The target was a 2'-5' RNA ligase family protein from Actinomycetes. Its site combined a helical edge, strands bearing histidines and threonines, and loops rich in aromatics and prolines.

Target sequence: MTRPSTSAPWPGHSALVVPVPELERLVRARHEHYDPAYRSTDPRFAHAHITVLAPFIGPDDLLKADPVITHIASQTMAFDYELTRVATFPNGIIHVVPEPAGRFRELTAALSRAFPRFVPYAGIFGPGPESIVPHLTVDAVGPDVDELVVRRWVQPLMPVRARAERLQLSWYEPNACRTLRSWLLSRG

The starting binder had 64 residues, forming two helices joined by a loop: NKSSKLIKIVKELFKQVRKFLIFHFDSFSFYADDTKDPNYLKLFKIYETMYKIAKKLFKILKSQ

Predicted structure:
Amino acid sequence: MTRPSTSAPWPGHSALVVPVPELERLVRARHEHYDPAYRSTDPRFAHAHITVLAPFIGPDDLLKADPVITHIASQTMAFDYELTRVATFPNGIIHVVPEPAGRFRELTAALSRAFPRFVPYAGIFGPGPESIVPHLTVDAVGPDVDELVVRRWVQPLMPVRARAERLQLSWYEPNACRTLRSWLLSRG
Amino acid sequence: NKSSKLIKIVKELFKQVRKFLIFHFDSFSFYADDTKDPNYLKLFKIYETMYKIAKKLFKILKSQ
């Protein structure tokens, strides 16, 4: 899994994520709407997720990274959070906001310290983990979708009371989106 | 006609930019094992530029 497909404009890439199964059907439908090639056939794959570190490693680096991520996961107590609010970033990404954000930021901070060559979101949110804005992407602003439309879609599901219980390494490649590895957080 | 074709082009531009934002924004930058394809950063900048252009064109077309 190291070469980009000649039929796709992008090479493969990865993200460390916390899956959010409560919104999986909605987000999967939006992904399929935009490009069915990004709908995964892997039942472990989380179309709905909160990213804690991206961009990240490729498959060839997983063997070296696995013990480090395993350790961080074992030192991180699984935690509850809620999804209650919809917001929009300046670039048009419409997302649901997890609250409280602190535990997600702590995960990103721990991972960033262990993998210093991987800067979260390529620095878009600013320097350091405290600048990170954890979020669950649903859609992007366009002629047919805005924040109010997304609020209507999520309203029947809100509030979502969720639990972060695992990290997953998601691989994004057209027709080959899949989970490369999963780690359980500590349950005490 | 020209106006109808332009609207279709702008809508398609929006669709491609929205796809990129949805599938790549959080993971923007680098493929797993290197920067052997420097065109990926170039592609990201192209899509960012396309988004800005699509927004401006759509506002102009909607105001007519």

All structures and binding effects here were computed, not measured. Each mutant was compared with the parent, meaning the best design up to that point.

F23Q+F25M+A32P+Y40R was predicted to reduce binding. The binder's Phe23 had rested against the target's His31, Tyr34, Asp35 and Tyr38, and its Phe25 against the target's Phe89, Ile93 and Phe125. Removing those rings may have cost hydrophobic packing, but the mutant could not be placed reliably.

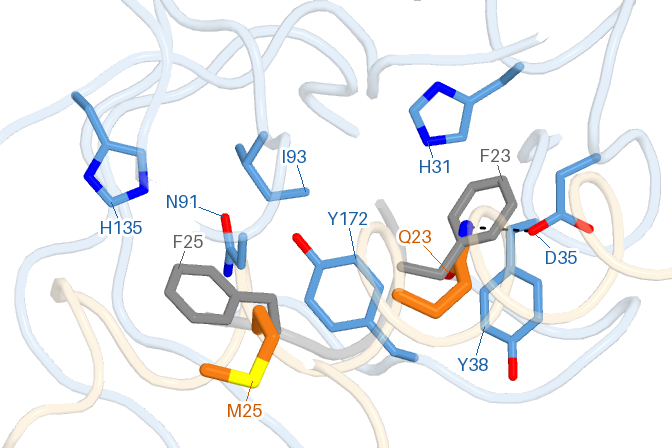
F23Q and F25M near the target's His31, Tyr38 and Ile93, with old side chains gray, new ones orange and target residues blue. The close-ups each come from a single predicted structure, whose polar contacts are dashed; the text goes by what most predictions agree on, which may be fewer bonds.

My read on K15A+L21I+S27N+Y51L was a probable loss in predicted affinity. The binder's Leu21, Ser27 and Tyr51 had touched the target's Ile93, His13 and Asn91, respectively. With no dependable model of the mutant complex, the cause stayed open.

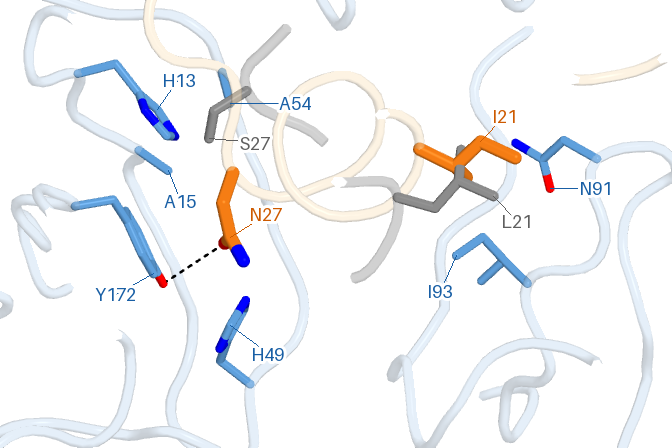
S27N and L21I near the target's His13, Ile93 and Tyr172.

R18L+D26S roughly matched the parent in the predictions. That was surprising, since the binder's Arg18 had formed salt bridges with the target's Asp139 and Asp144, and its Asp26 had hydrogen-bonded to the target's Thr51 and His135. The mutant's placement was uncertain, so the tie was weak evidence that either was dispensable.

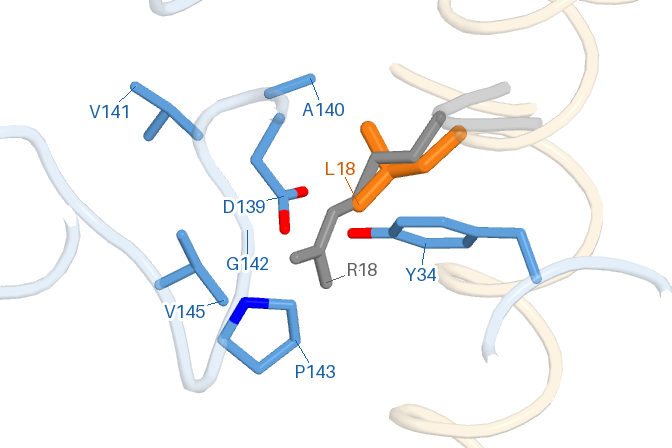
R18L near the target's Tyr34, Asp139 and Ala140.

For this binder, F14Y+D26E+F28I+L43I was computed to be about neutral. Its Tyr14 kept the old contacts, while the longer Glu26 held the target's Thr51 but lost His135. Both new isoleucines reached the target's Trp10, perhaps compensating.

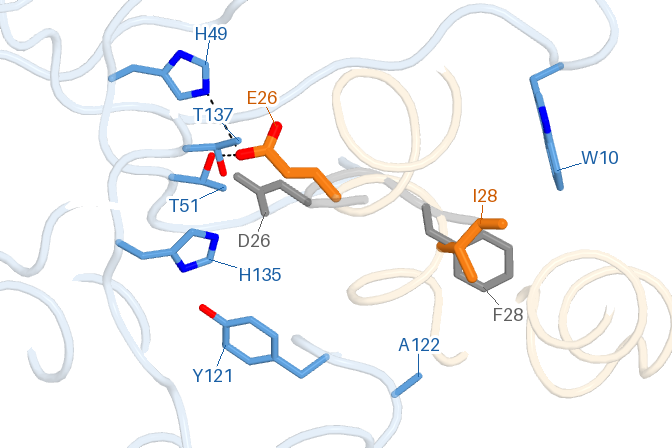
D26E and F28I near the target's Trp10, Thr51 and His135.

F25M+Y40R came out approximately affinity-neutral in the modelling, though without a trustworthy binding geometry. Both replacements had appeared in the first mutant, so that loss may have depended on F23Q or A32P. Whether methionine filled the ring's place beside the target's Phe89 remained unknown.

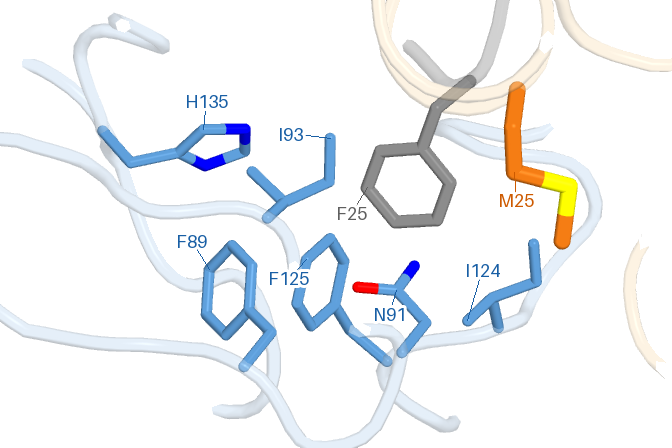
F25M near the target's Phe89, Ile93 and Phe125.

One would expect F14W+F23I to bind more tightly than the parent. The binder's Trp14 kept the packing on the target's Gly142 and Pro143 and added a hydrogen bond to the Val141 backbone, which phenylalanine's ring cannot donate. The binder's Ile23 retained the target's His31 and Tyr38 but lost other contacts, making tryptophan the likelier, though unproven, contributor. This became the parent.

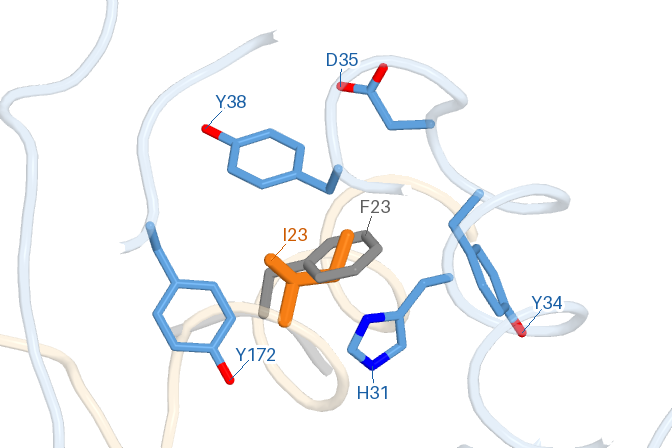
F23I near the target's His31, Tyr34 and Tyr38.

For K19M+S27D+K36N+L41F, the predicted call was sharply reduced binding. Methionine could not reproduce the salt bridge from the binder's Lys19 to the target's Asp35, and aspartate put a charge where the binder's Ser27 had met the target's His13. Either might have hurt, but no credible complex emerged.

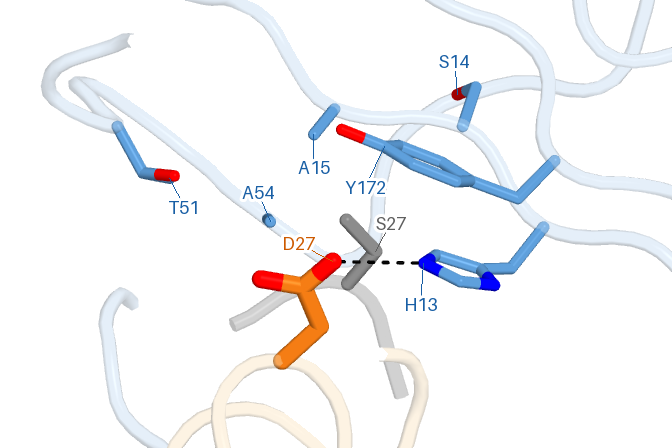
S27D near the target's His13, Thr51 and Tyr172.

I read K15F+K36S as a likely gain in computed affinity. The binder's Lys15 had touched the target's Tyr34, whereas Phe15 covered both His33 and Tyr34, plausibly a better match for that aromatic edge. The binder's Ser36 only grazed the target's Val119, where lysine had packed. Both replacements were carried forward.

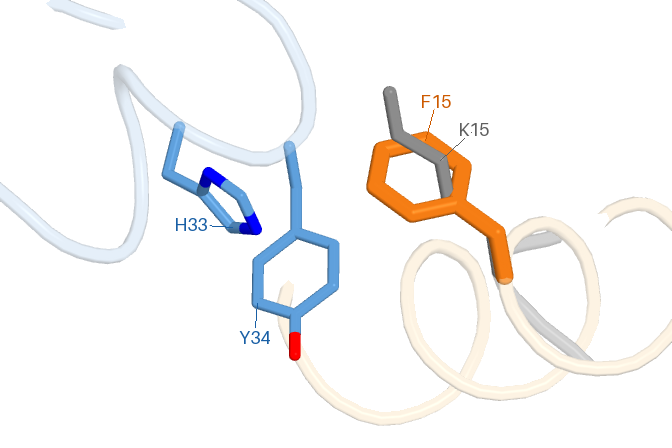
K15F beside the target's His33 and Tyr34.

I22L+F58H underperformed the parent in the predictions. The binder's Ile22 had sat against the target's Tyr34, Asp139 and Ala140, and leucine traded Ala140 for His31. The binder's His58 still met the target's Pro143, but with a more polar ring. Either could have worsened the fit.

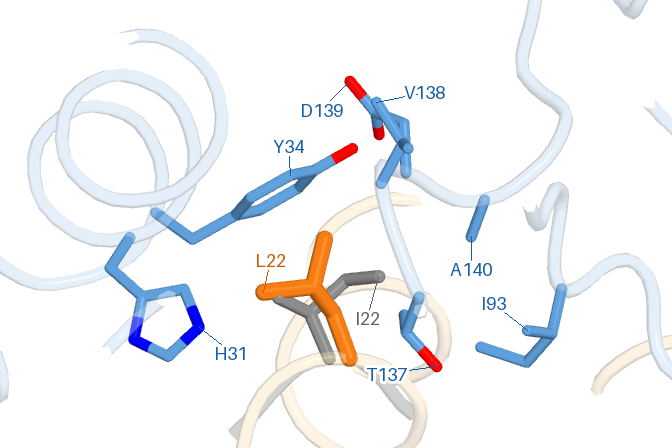
I22L among the target's His31, Tyr34, Asp139 and Ala140.

F15L+I22T was predicted to hinder binding. The binder's Leu15 left the target's His33 and Tyr34 for Pro143, and the smaller, polar Thr22 also let go of Tyr34. The binder's Arg18 lost its salt bridge to the target's Asp144 too. Uncovering the aromatic edge seemed a reasonable explanation.

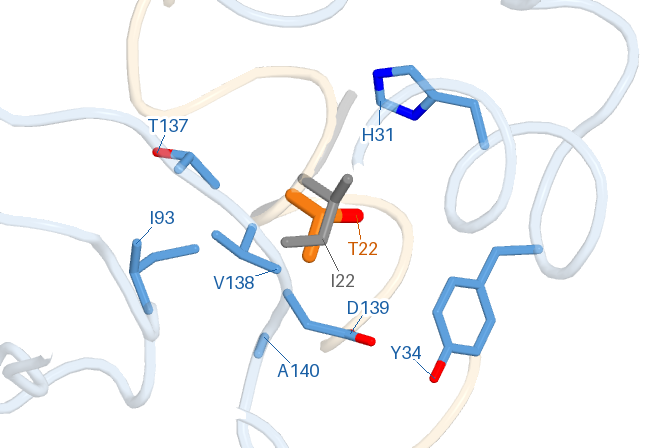
I22T near the target's Tyr34, Asp139 and Ala140.

D34S+F58L was modelled as affinity-reducing. The binder's Asp34 had only brushed the target's Arg117, and serine made no lasting contact; the neighbouring Asp33 also lost its backbone hydrogen bond to that arginine. The binder's Leu58 still touched the target's Pro143, though perhaps less effectively than a flat phenyl ring.

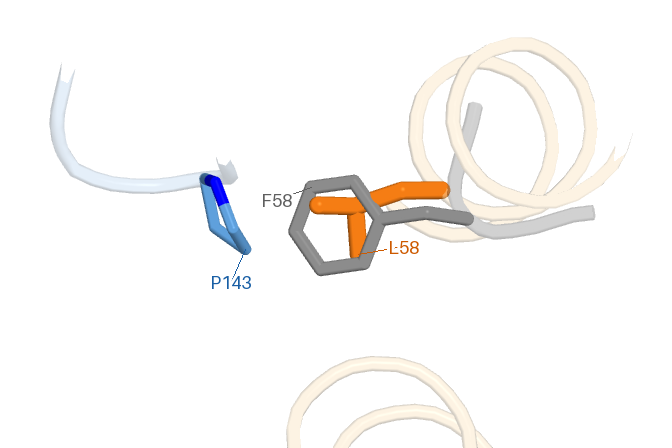
F58L beside the target's Pro143.

F15Y+F30W+T35I+Y51F would be expected to bind more weakly. The binder's Tyr15 swapped packing on the target's His33 for a hydrogen bond to its backbone, and the binder's Trp30 shifted from the target's Trp10 to Pro11. In the binder, Phe51 kept its contacts, but Ile35 lacked the hydrogen bond threonine had made to the target's Val119 backbone. The loss could not be assigned to one replacement.

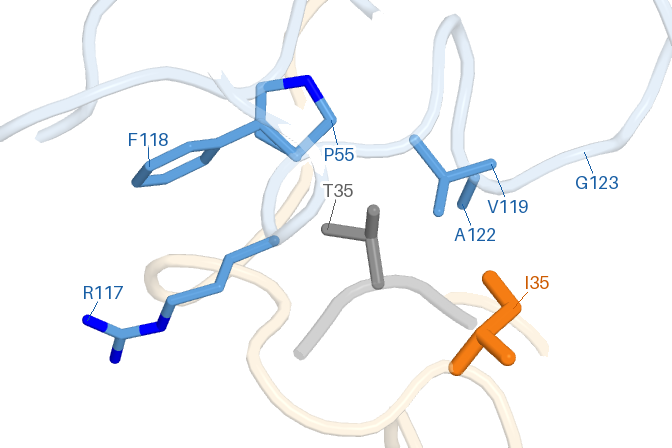
T35I near the target's Pro55, Val119 and Ala122.

The prediction for K11E+F28G+F30P+D37N was enhanced binding. The binder's Phe28 had lacked a stable partner, whereas Gly28 made a backbone hydrogen bond to the target's His13, and the binder's Pro30 touched the target's Pro11 as well as Trp10. Glycine's flexibility and proline's rigidity may have shaped the loop to fit. The binder's Glu11 drew back from the target's Pro143, and its Asn37 stayed off the interface. The whole set passed into the new parent.

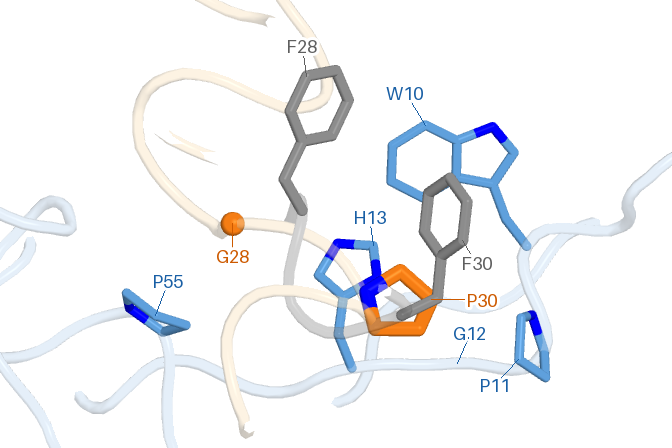
F30P and F28G near the target's Trp10, Pro11 and His13.

Y31F+F44V looked like a probable loss in modelled affinity. The binder's Phe31 gained contact with the target's Trp10, and its Val44 still reached the target's Ile124. However, the binder's Phe25 slipped off the target's Phe89 and Phe125 toward Ile93, so the smaller valine may have loosened packing nearby.

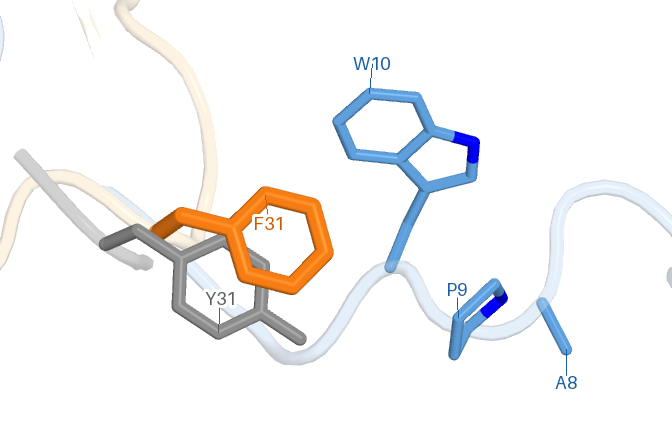
Y31F near the target's Pro9 and Trp10.

F15K+K19P+P30Y+F58L fell far below the parent in the predictions. The binder's Lys15 scarcely reached the target's Tyr34, its Pro19 lost the salt bridge to the target's Asp35, and its Tyr30 left the target's Trp10 and Pro11. The binder shifted, with its Leu58 only skimming the target's Pro143 and its Arg18 losing hydrogen bonds. Proline may also have distorted the first helix.

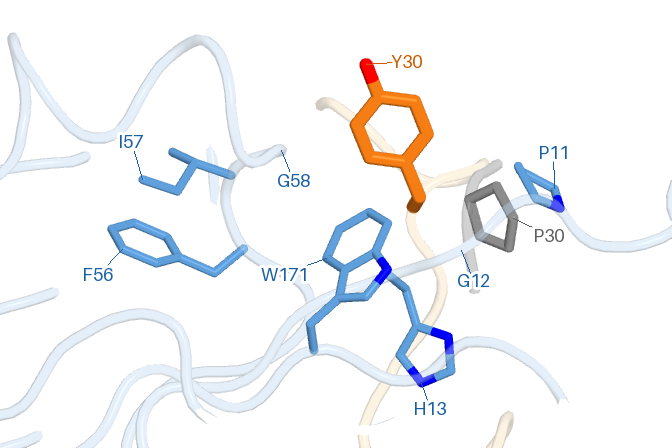
P30Y near the target's Pro11, His13 and Phe56.

H24K+E48P was computed to hinder binding severely. The binder's His24 had packed on the target's Trp10, whereas lysine hydrogen-bonded to the target's Tyr38. The binder's Pro48 gave up glutamate's contacts with the target's Pro90 and Asn91 and may have strained the second helix. The binder moved, and its Asp26 lost contacts with the target's Thr51 and His135.

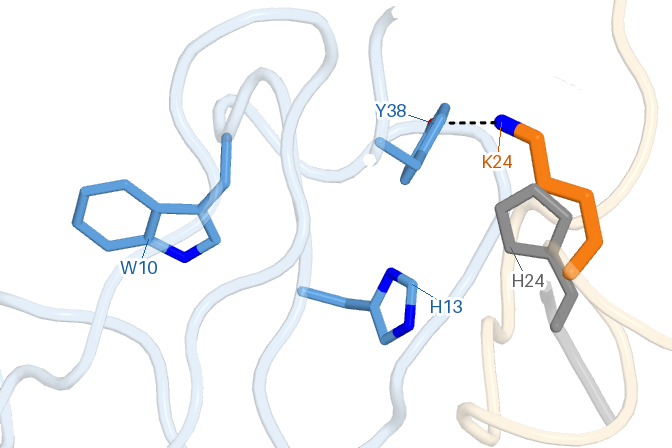
H24K near the target's Trp10, His13 and Tyr38.

R18F+F25W+S29F+Y51T was predicted to be strongly affinity-reducing. It removed the charge the binder's Arg18 had offered the target's Asp139 and Asp144, added bulk at binder positions 25 and 29, and took a ring away from the target's Asn91 and Val141. No reliable complex was obtained, and the earlier R18L+D26S tie cautioned against blaming arginine's loss alone.

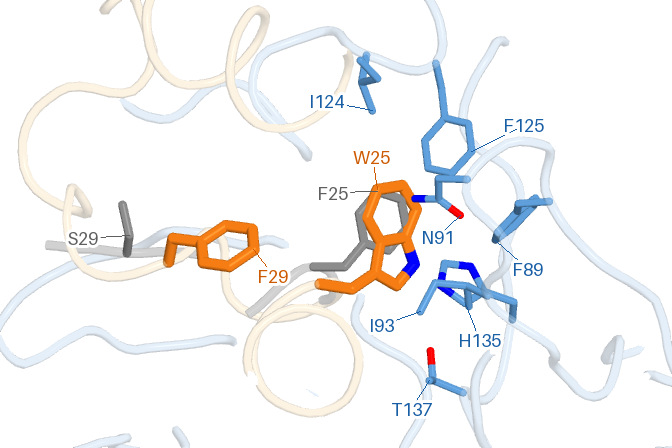
F25W and S29F, with the target's Phe89, Ile124 and Phe125.

The best design overall was K11E+F14W+K15F+F23I+F28G+F30P+K36S+D37N, predicted to be far better than the start, with a confidently modelled interface.

Final sequence: NKSSKLIKIVEELWFQVRKFLIIHFDSGSPYADDTSNPNYLKLFKIYETMYKIAKKLFKILKSQ

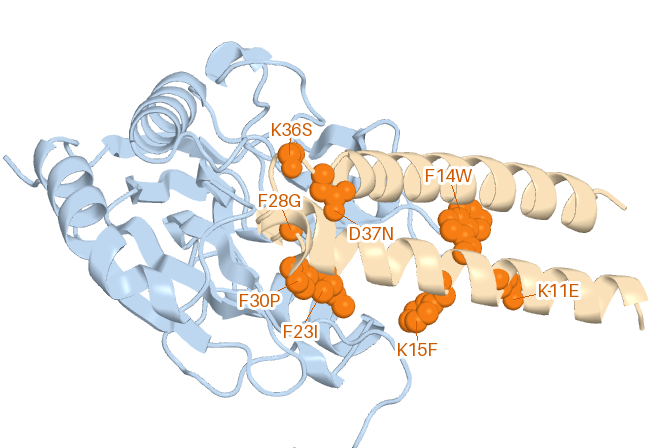
The final complex, with the target pale blue, the binder pale orange and side chains that differ from the start as orange spheres.

Since replacements always came in groups, the preferences at single positions remained inferences. The predictions favored hydrophobic cover from the binder's first helix: tryptophan at 14 against the target's Val141 to Pro143, phenylalanine at 15 on His33 and Tyr34, and isoleucines at 22 and 23 against Tyr34 and Tyr38, respectively. Phenylalanine at 25 lay among the target's Phe89, Tyr121 and Phe125.

The favored design also kept polar partners: binder Arg18 for the target's Asp139 and Asp144, binder Lys19 for the target's Asp35, and binder Asp26 for the target's His135 and Thr137. Ties left the need for the binder's Arg18, Phe25 and Asp26 unsettled.

In the binder's loop, the predictions favored glycine at 28 and proline at 30 beside the target's Trp10 to His13. In its second helix, they favored keeping Phe44, Tyr51 and Phe58 against the target's Ile124, Asn91 and Pro143, respectively. They disfavored sets that put proline inside a helix, uncovered the target's Tyr34, removed the binder's Lys19 or shrank those second-helix rings.